Biochemist: The target is a GCN5-related N-acetyltransferase from Catenulispora, and the binder is an 89-residue minibinder.

Target sequence: MRTARPGDLYRIAELESQLFGHLGFSHSALLQLYGTSGEAWLVAEDLEGVWGYALTTRAMDDPRVGWILALGVHSERRGEHIGRALLDESIVELRSRDMDTIKLTVEPGNLAAYALYIQAGFQDTGQIKEGDIGDGMPRKILTLLLPTVLAASQPEEPADEQHEEQVPEDIAGISLDFQDRFPRA

Starting binder, our first reference: MLDELLEALAKIYIKLKNGEEEVDEDEVDEVFELLEEYTEKYPDNELIRKLKRYYDETKYEFEDEEDWLRDVVENMIDDIVDYYFYRAR

Predicted structure:
């Protein structure tokens, strides 16, 4: 995972065309958008090339609001957690630039993207984007409210506390009741 | 096809993540009824078999039913999303 470079824009346009057809961003559109927002764009790259991307921007009317414009993963690279990694790293990138709200649109029938966003903490407030992108499918607006500075001010242990800190729950007897409910047959 | 299952999982996930609302027993029942229906309807589907294994294989690894439910729901969403996600705009 790395930030996008101008040299990636032809490859991103190729992926956009494969994934969105005529509705994909052209190279010329990507060049214009890159000039305003491309510092925060991410690509998923391995030794064979770029296989995924995340396009983001800052809202003109509120500098604390960021938008995820598109996520894309090559169809042959599904099952490698690339879409989740792109989303998570985009959230980190936008937060590091002082955004406290992240918005995106999702087609209601794109349940995989919807679930990905819900799992990342996006909320469906019922807001609908006016119109569509030319496919006849209206878009929902989903919103992620990032934790405030107060929530971020608490030091967090970098160790995996979930495995270690749950030992008391293992001893509490609830685990024995749970195992008794499911015999080993 | 998996749309209903994914919606049901997402509802439970939101409640478990927020912690302010208890997961309704009917919501849990819906998930497992759908999974059983899909297992019967598509017995050779590789993804559905993997989802079924999360349910069958992990229940003895957890001492708390809520922790078990949290792990199962999260893993099922991860796999459904990972299998079907390729684009969003």
């Amino acid at each position: 995972m790395r930030t996008a470079r101008p040299g990636d824009l032809y490859r991103i346009a190729e992926l956009e065309s494969q994934l969105f057809g005529h509705l994909g961003f052209s190279h010329s559109a990507l060049l214009q958008l890159y000039g305003t927002s491309g510092e925060a764009w991410l690509v998923a790259e391995d030794l064979e090339g770029v296989w995924g991307y995340a396009l983001t921007t800052r809202a003109m009317d509120d500098p604390r609001v960021g938008w995820i414009l598109a996520l894309g993963v090559h169809s042959e690279r599904r099952g490698e957690h690339i879409g989740r990694a792109l989303l998570d790293e985009s959230i980190v990138e936008l937060r590091s630039r002082d955004m406290d709200t992240i918005k995106l649109t999702v087609e209601p029938g794109n349940l995989a993207a919807y679930a990905l966003y819900i799992q990342a903490g996006f909320q469906d407030t019922g807001q609908i984007k006016e119109g569509d992108i030319g496919d006849g499918m209206p878009r929902k607006i989903l919103t992620l409210l990032l934790p405030t500075v107060l929530a971020a001010s608490q030091p967090e242990e970098p160790a995996d506390e979930q495995h270690e800190e749950q030992v008391p729950e293992d001893i509490a007897g609830i685990s024995l009741d749970f195992q008794d409910r499911f015999p080993r047959a | 096809m998996l749309d209903e299952l994914l919606e049901a999982l997402a509802k439970i996930y939101i409640k478990l993540k927020n912690g302010e609302e208890e997961v309704d027993e009917d919501e849990v029942d819906e998930v497992f009824e759908l999974l059983e229906e899909y297992t019967e309807k598509y017995p050779d589907n590789e993804l559905i078999r993997k989802l079924k294994r999360y349910y069958d294989e992990t229940k003895y690894e957890f001492e708390d039913e809520e922790d078990w439910l949290r792990d199962v729901v999260e893993n099922m969403i991860d796999d459904i999303v990972d299998y079907y996600f390729y684009r969003a705009r």

Every structure and effect we discuss is computed by a prediction model, not measured, and may not hold for real binding.

Take Y13D+Y86F+R89D first. Y13, in helix 1, sits against the target's I118 and Q119 and hydrogen-bonds to the backbone of Q119. Y86, in the C-terminal tail, covers L19 and R78 and pairs backbone to backbone with V73. R89, at the chain's end, forms a salt bridge with E16 and lies against F20 and F25. If all three edits were adopted, would the mutant be worth keeping for binding purposes?

Structural biologist: No, binding is predicted to decline, so the reference stands. The model finds no dependable placement for this mutant, so its new contacts can't be read. One likely factor is charge: D89 would put a negative group where R89 met the acidic E16. The three edits came together, though, so the loss can't be assigned to one of them.

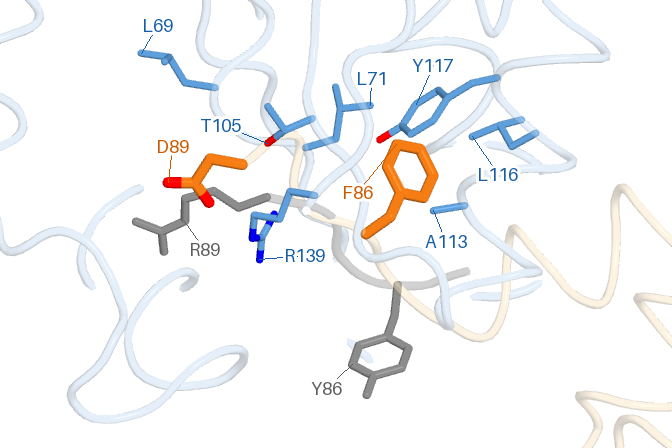
Close-up of Y86F and R89D, with old side chains gray, new ones orange and target residues blue, including L69, L71, Y117 and R139. The close-ups each come from a single predicted structure, whose polar contacts are dashed; the discussion ignores those that don't recur across predictions.

Biochemist: Now I77F+D78R, both in helix 4. In the reference, I77 rests on the target's Q119, and D78 hydrogen-bonds to that same residue. Does the pair improve, impair or maintain binding?

Structural biologist: It likely impairs binding, by the model's estimate, and the reference is unchanged. Again there is no trustworthy pose. R78 reverses the charge beside the target's R84, so repulsion may contribute, but I77F adds bulk next door and the two effects can't be separated.

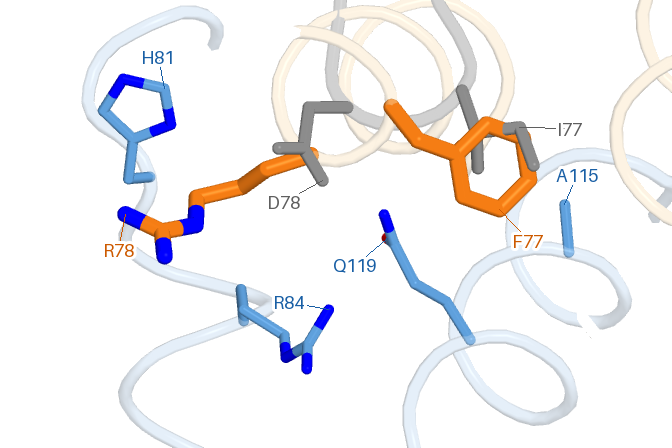
Close-up of I77F and D78R, the mutant laid onto the earlier design's pose, with the target's H81, R84, A115 and Q119.

Biochemist: Y60L+R89D brings back the tail edit with a different partner. Y60, in helix 3, has no steady contact with the target, while R89 has the E16 salt bridge and the phenylalanine contacts. How does this mutant fare compared with the reference?

Structural biologist: It fares worse in the prediction, and the reference stays. The binding pose is once more uncertain. This is the second losing set to contain R89D, which fits the idea that an acid is unwelcome near E16, though Y60L could also have played a part.

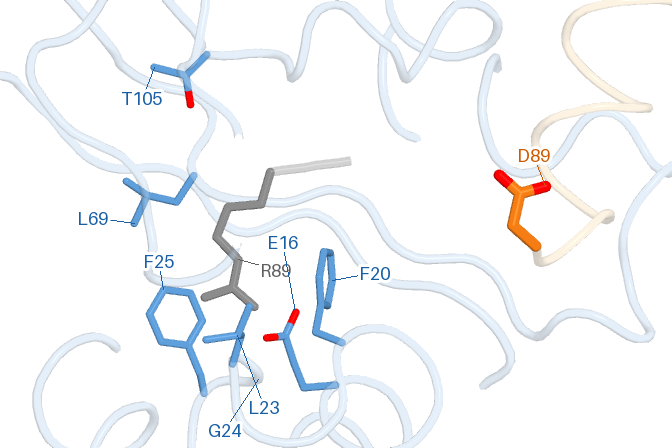
Close-up of R89D, the mutant laid onto the earlier design's pose, with the target's E16, F20, L23 and F25.

Biochemist: What happens to binding of the target when the binder carries D71Y+D78E? Both positions are in helix 4. D71 touches nothing steadily, and D78 has its hydrogen bond to Q119.

Structural biologist: Binding probably improves, so this mutant becomes the reference. The contacts don't really explain why. Y71 still has no steady contact, and E78 only grazes Q119, so the original hydrogen bond is gone. The binder does shift, and V81 now also rests on the target's A112, which may help. Neither edit can claim the gain alone.

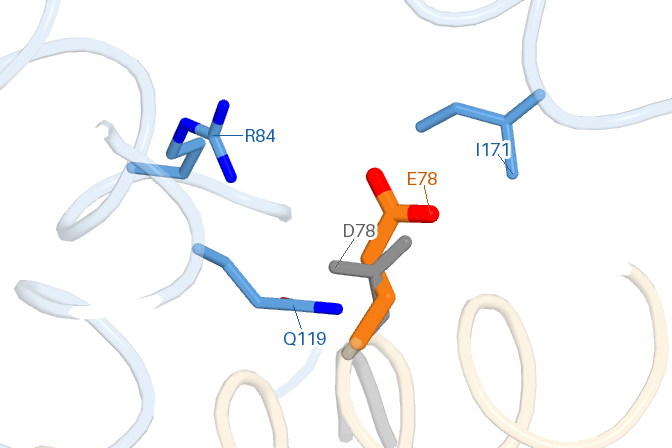
Close-up of D78E with the target's R84, Q119 and I171.

Biochemist: Next is E65R+D82N, also in helix 4. E65 is free of the target. D82 lies against G79 and H81, pairs backbone to backbone with G79, and hydrogen-bonds to H81 through both that residue's backbone and its side chain. Would you call the result a stronger or weaker binder?

Structural biologist: Weaker, according to the prediction, so the reference is kept. N82 holds most of the old contacts and adds a hydrogen bond to the backbone of G79, but the one to the H81 side chain disappears. Losing the negative charge beside that histidine may matter. R65 touches nothing, yet its share in the result remains unknown.

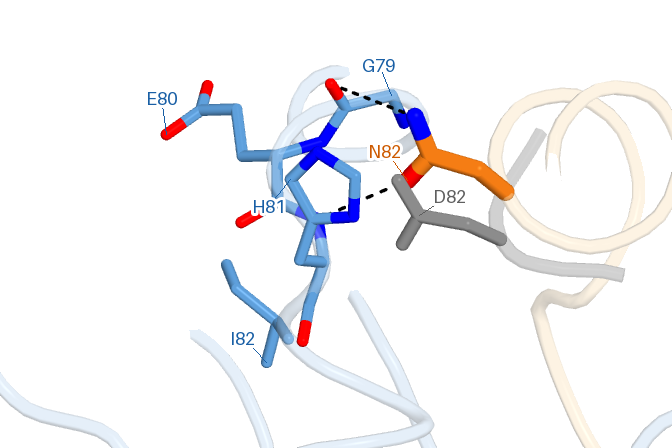
Close-up of D82N with the target's G79, E80, H81 and I82.

Biochemist: V81W is a single edit. V81 is on the target-facing side of helix 4, against A112, A115 and L116. If it were made, would the mutant be worth keeping?

Structural biologist: No, binding is expected to decline sharply, and V81 stays in the reference. The model can't place the mutant with confidence. With only one edit, the loss belongs to the tryptophan. Its likely fault is size: valine fits among small alanines, where a large ring system would probably crowd the interface.

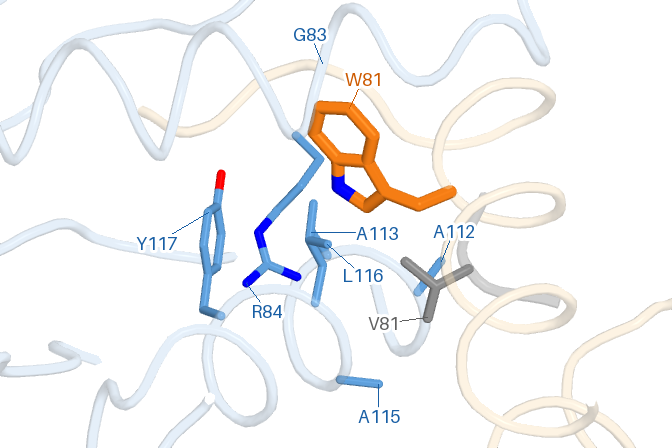
Close-up of V81W with the target's A112, A113, A115 and L116.

Biochemist: Consider I14F+F62Y+E65L. I14, in helix 1, only grazes the target's I118. F62, in a loop, and E65, in helix 4, make no steady contact. Does the set improve, impair or maintain binding?

Structural biologist: It likely impairs binding, so the reference holds. F14 actually gains contact, resting on Y114 and I118, and E7 reaches L111. However, the binder shifts and L6 loses its contact with A115. The new ring may disturb the helix's fit, but the other two edits could be involved as well.

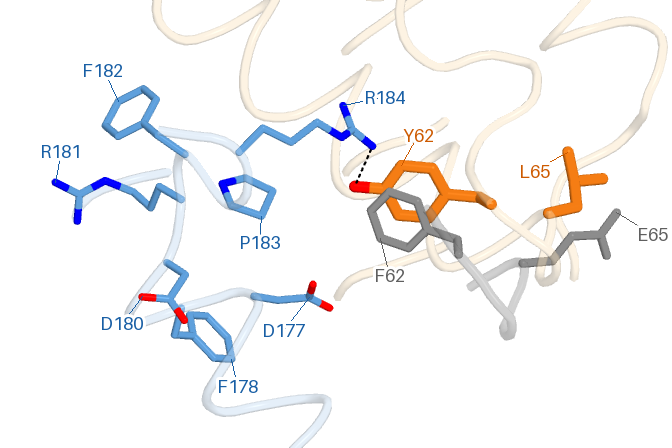
Close-up of F62Y and E65L with the target's D177, F178, R181 and F182.

Biochemist: Y86L is another single edit, in the tail. Y86 covers L19 and R78 and shares the backbone pairing with V73. How does the mutant compare with the reference?

Structural biologist: It fares better in the prediction and becomes the new reference. L86 keeps the backbone pairing and the contact with R78, trading L19 for S75. The tyrosine ring therefore seems dispensable here, perhaps because a smaller side chain lets the tail settle more easily.

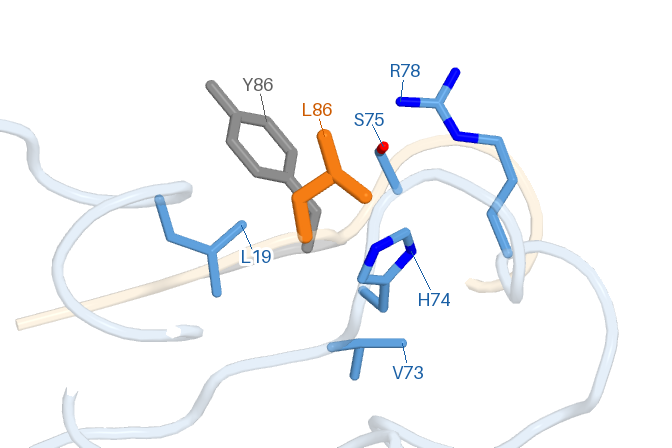
Close-up of Y86L with the target's L19, V73, S75 and R78.

Biochemist: What happens to binding with N18Q+L86D+R87G? N18, in helix 1, is clear of the target. L86 sits against S75 and R78. R87, its neighbor in the tail, lies against L19 and F20, hydrogen-bonds to the backbone of L19, and uses its own backbone to reach N110.

Structural biologist: Binding probably improves, and all three edits are carried forward. D86 forms a salt bridge with the target's R78, regains L19 and keeps the pairing with V73. G87 gives up its side-chain contacts but retains the backbone hydrogen bond to N110. The new pairing of opposite charges is a plausible cause, though the edits weren't separated.

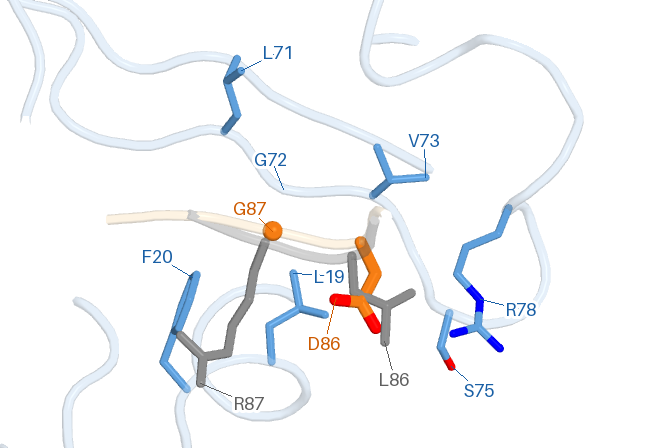
Close-up of L86D and R87G with the target's L19, F20, V73 and R78.

Biochemist: Now D3N+N75G+E78D. D3, in helix 1, rests on the target's L111. N75, in helix 4, has no steady contact, and E78 just brushes Q119. Is the mutant a stronger or weaker binder?

Structural biologist: Weaker, the model predicts, so the reference is unchanged. N3 keeps L111, and D78 lightly touches H81, R84 and Q119, so the contacts don't account for the drop. Glycine tends to loosen helices, which makes N75G one suspect, but this set can't settle it.

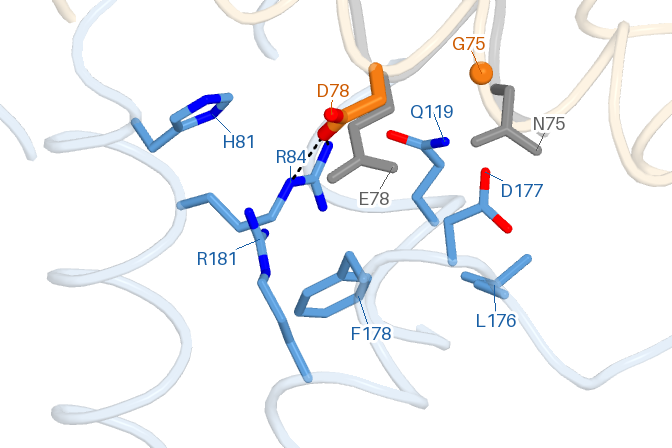
Close-up of N75G and E78D with the target's H81, R84, Q119 and F178.

Biochemist: D3N on its own, then, with D3 still against L111. Would it be worth keeping?

Structural biologist: Not especially; predicted binding barely changes, and the reference keeps D3. N3 rests on L111 just as D3 did, so the charge there seems to matter little. It also suggests that the previous set's loss came mainly from N75G, E78D or the combination.

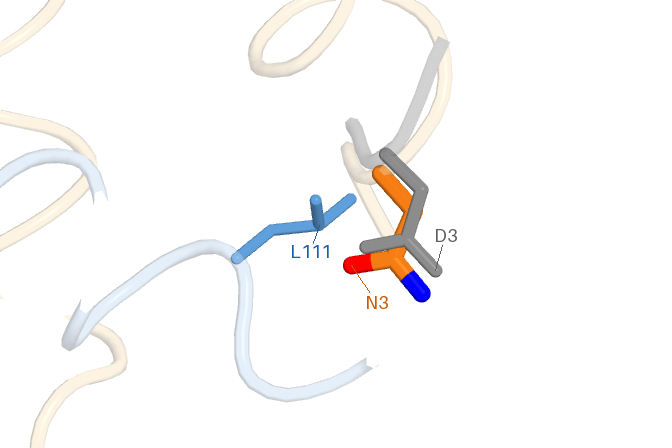
Close-up of D3N with the target's L111.

Biochemist: E78Y puts an aromatic residue in helix 4 where the glutamate only skims Q119. Would you expect it to improve, impair or maintain binding?

Structural biologist: It likely improves binding, and Y78 enters the reference. The tyrosine hydrogen-bonds to the target's H81 and lies against H81, R84 and Q179. A large aromatic side chain with a polar hydroxyl probably suits this mixed surface better than a short acid. As a single edit, it earns the credit.

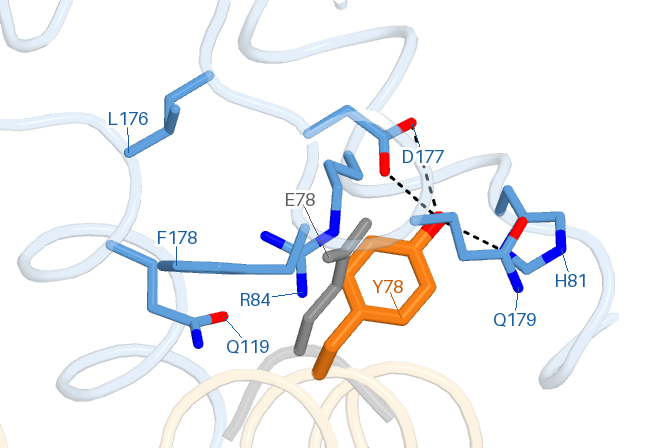
Close-up of E78Y with the target's H81, R84, Q119 and Q179.

Biochemist: In L47F+Y84L, L47 belongs to helix 3 and has no target contact, while Y84, near the end of helix 4, lightly touches R78 and A112. How does this mutant fare against the reference?

Structural biologist: It fares worse in the prediction, so both edits are dropped. L84 makes the same light contacts and F47 makes none. The visible losses are elsewhere: D3 leaves L111, and Y78 loses its hydrogen bond to H81. Why these edits would cause that isn't clear from the contacts.

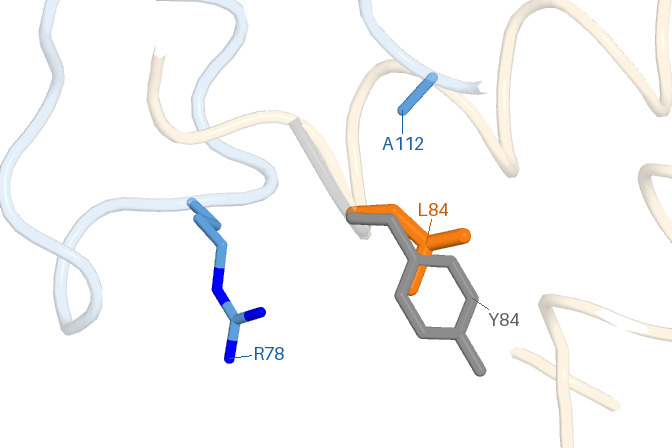
Close-up of Y84L with the target's R78 and A112.

Biochemist: Y71N+Y78D changes two helix 4 tyrosines. In the current reference Y71 does meet the target, at R181, and Y78 has its H81, R84 and Q179 contacts. What happens to binding?

Structural biologist: Binding probably deteriorates badly, and the reference stays. N71 loses R181. D78 gains a salt bridge with R84 but gives up H81 and Q179, while F85 picks up V73. One salt bridge apparently doesn't repay the lost aromatic surface, though the two edits share the blame.

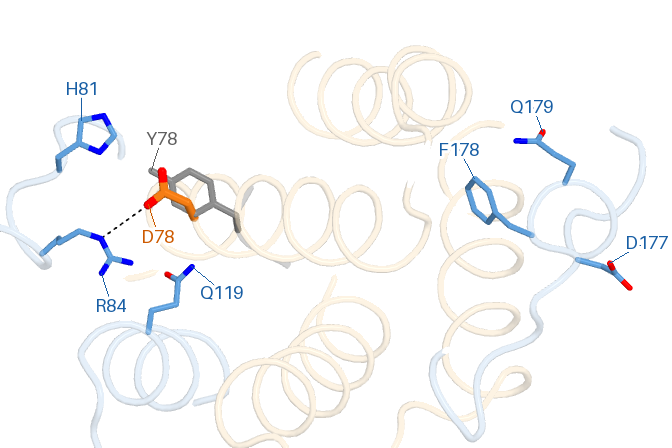
Close-up of Y78D with the target's H81, R84, Q119 and Q179.

Biochemist: D82N+Y83W+Y84L alters three neighbors at the end of helix 4. D82 holds G79 and H81, Y83 hydrogen-bonds to R78 through its backbone, and Y84 brushes R78 and A112. Stronger or weaker?

Structural biologist: Much weaker, by prediction, and the reference remains. No reliable pose emerges. D82N again removes a charge beside H81, which may contribute, but three adjacent edits leave the cause open.

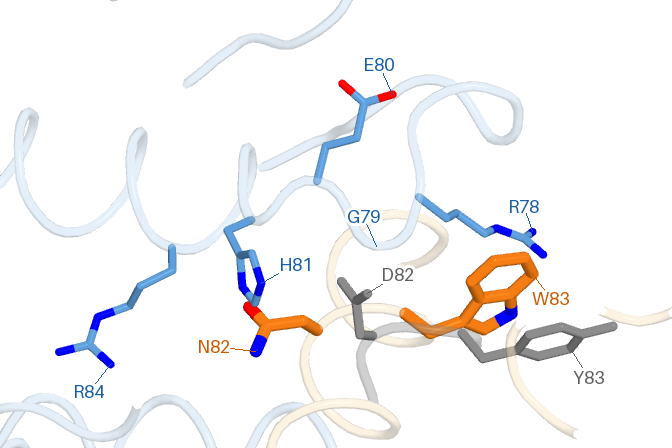
Close-up of D82N and Y83W with the target's R78, G79, H81 and R84.

Biochemist: Y71H+Y78D keeps a ring at 71, though a smaller one, and repeats the aspartate at 78. The tyrosines still touch R181 and the H81 patch. Would this mutant be worth keeping?

Structural biologist: No, binding is predicted to decline, so both tyrosines stay. H71 doesn't hold R181, and D78 again exchanges its H81 and Q179 contacts for a salt bridge with R84. F85 gains V73, but D82 loses its hydrogen bond to the H81 side chain. The smaller side chains probably cover less of the target.

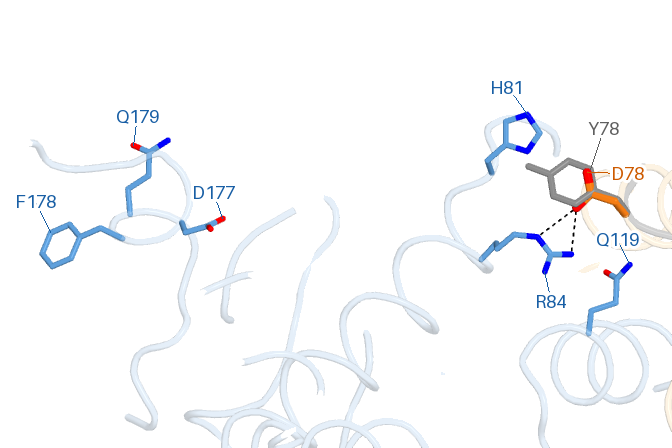
Close-up of Y78D, here alongside Y71H, with the target's H81, R84, Q119 and Q179.

Biochemist: Y54E lies in helix 3, where Y54 has no steady target contact. Does it improve, impair or maintain binding?

Structural biologist: It likely maintains binding, and the reference keeps Y54. E54 has no target contact either, which fits the flat result, even though the pose shifts a little.

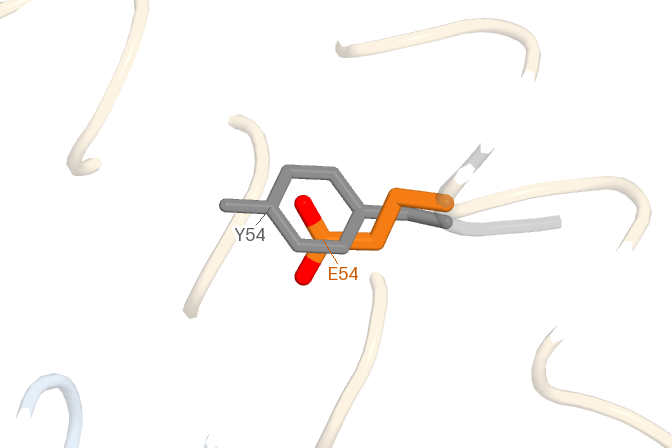
Close-up of Y54E, the old binder laid onto the new pose, with no target residue near enough to be drawn.

Biochemist: A10L+L47F pairs a helix 1 edit with the helix 3 phenylalanine seen earlier. Neither A10 nor L47 touches the target steadily. How does the mutant compare with the reference?

Structural biologist: It fares better in the prediction and replaces the reference. L10 now rests on the target's Y114 and A115, and E7 gains L111. Filling a gap with a nonpolar side chain is the likeliest reason. F47 still touches nothing, so its part is unknown.

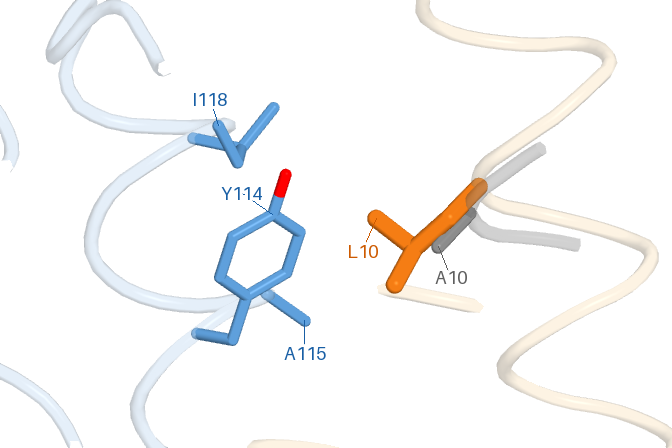
Close-up of A10L with the target's Y114, A115 and I118.

Biochemist: So which design is best overall?

Structural biologist: This last one, predicted to bind far better than the starting design. It carries A10L, N18Q, L47F, D71Y, D78Y, Y86D and R87G.

Final binder: MLDELLEALLKIYIKLKQGEEEVDEDEVDEVFELLEEYTEKYPDNEFIRKLKRYYDETKYEFEDEEDWLRYVVENMIYDIVDYYFDGAR

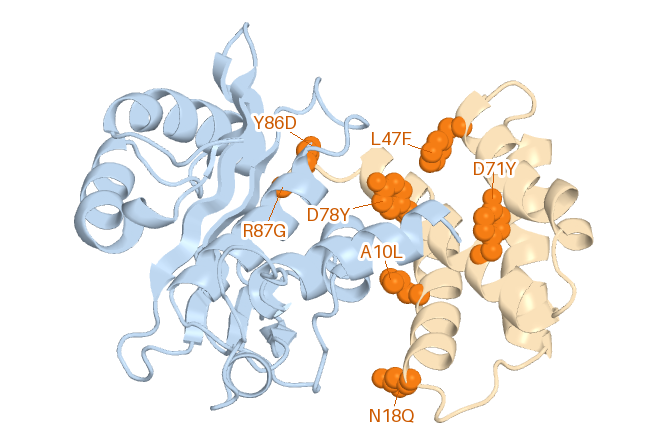
The whole final complex, with the target pale blue, the binder pale orange and the side chains that differ from the start shown as orange spheres.

Biochemist: What does this target want from a binder?

Structural biologist: The predictions favor a nonpolar face on helix 1, with L6 and L10 against L111, Y114 and A115. Position 3 tolerates D or N. On helix 4, position 81 needs a modest nonpolar side chain such as valine; tryptophan is the clearest thing to avoid. Position 78 favors tyrosine over glutamate, and the sets that returned it to aspartate all lost. D82 looks worth keeping beside H81, since both sets with asparagine did worse, though never with that edit alone.

In the tail, the backbone pairing with L71 and V73 persists in the best design. Position 86 does better with leucine than tyrosine, and aspartate facing R78 looks better still, with the doubt that it arrived alongside other edits. R89 should probably stay basic to meet E16, as both sets with aspartate failed. In short, the model favors small nonpolar residues near the alanines, an aromatic by H81 and R84, and charges opposite to the target's.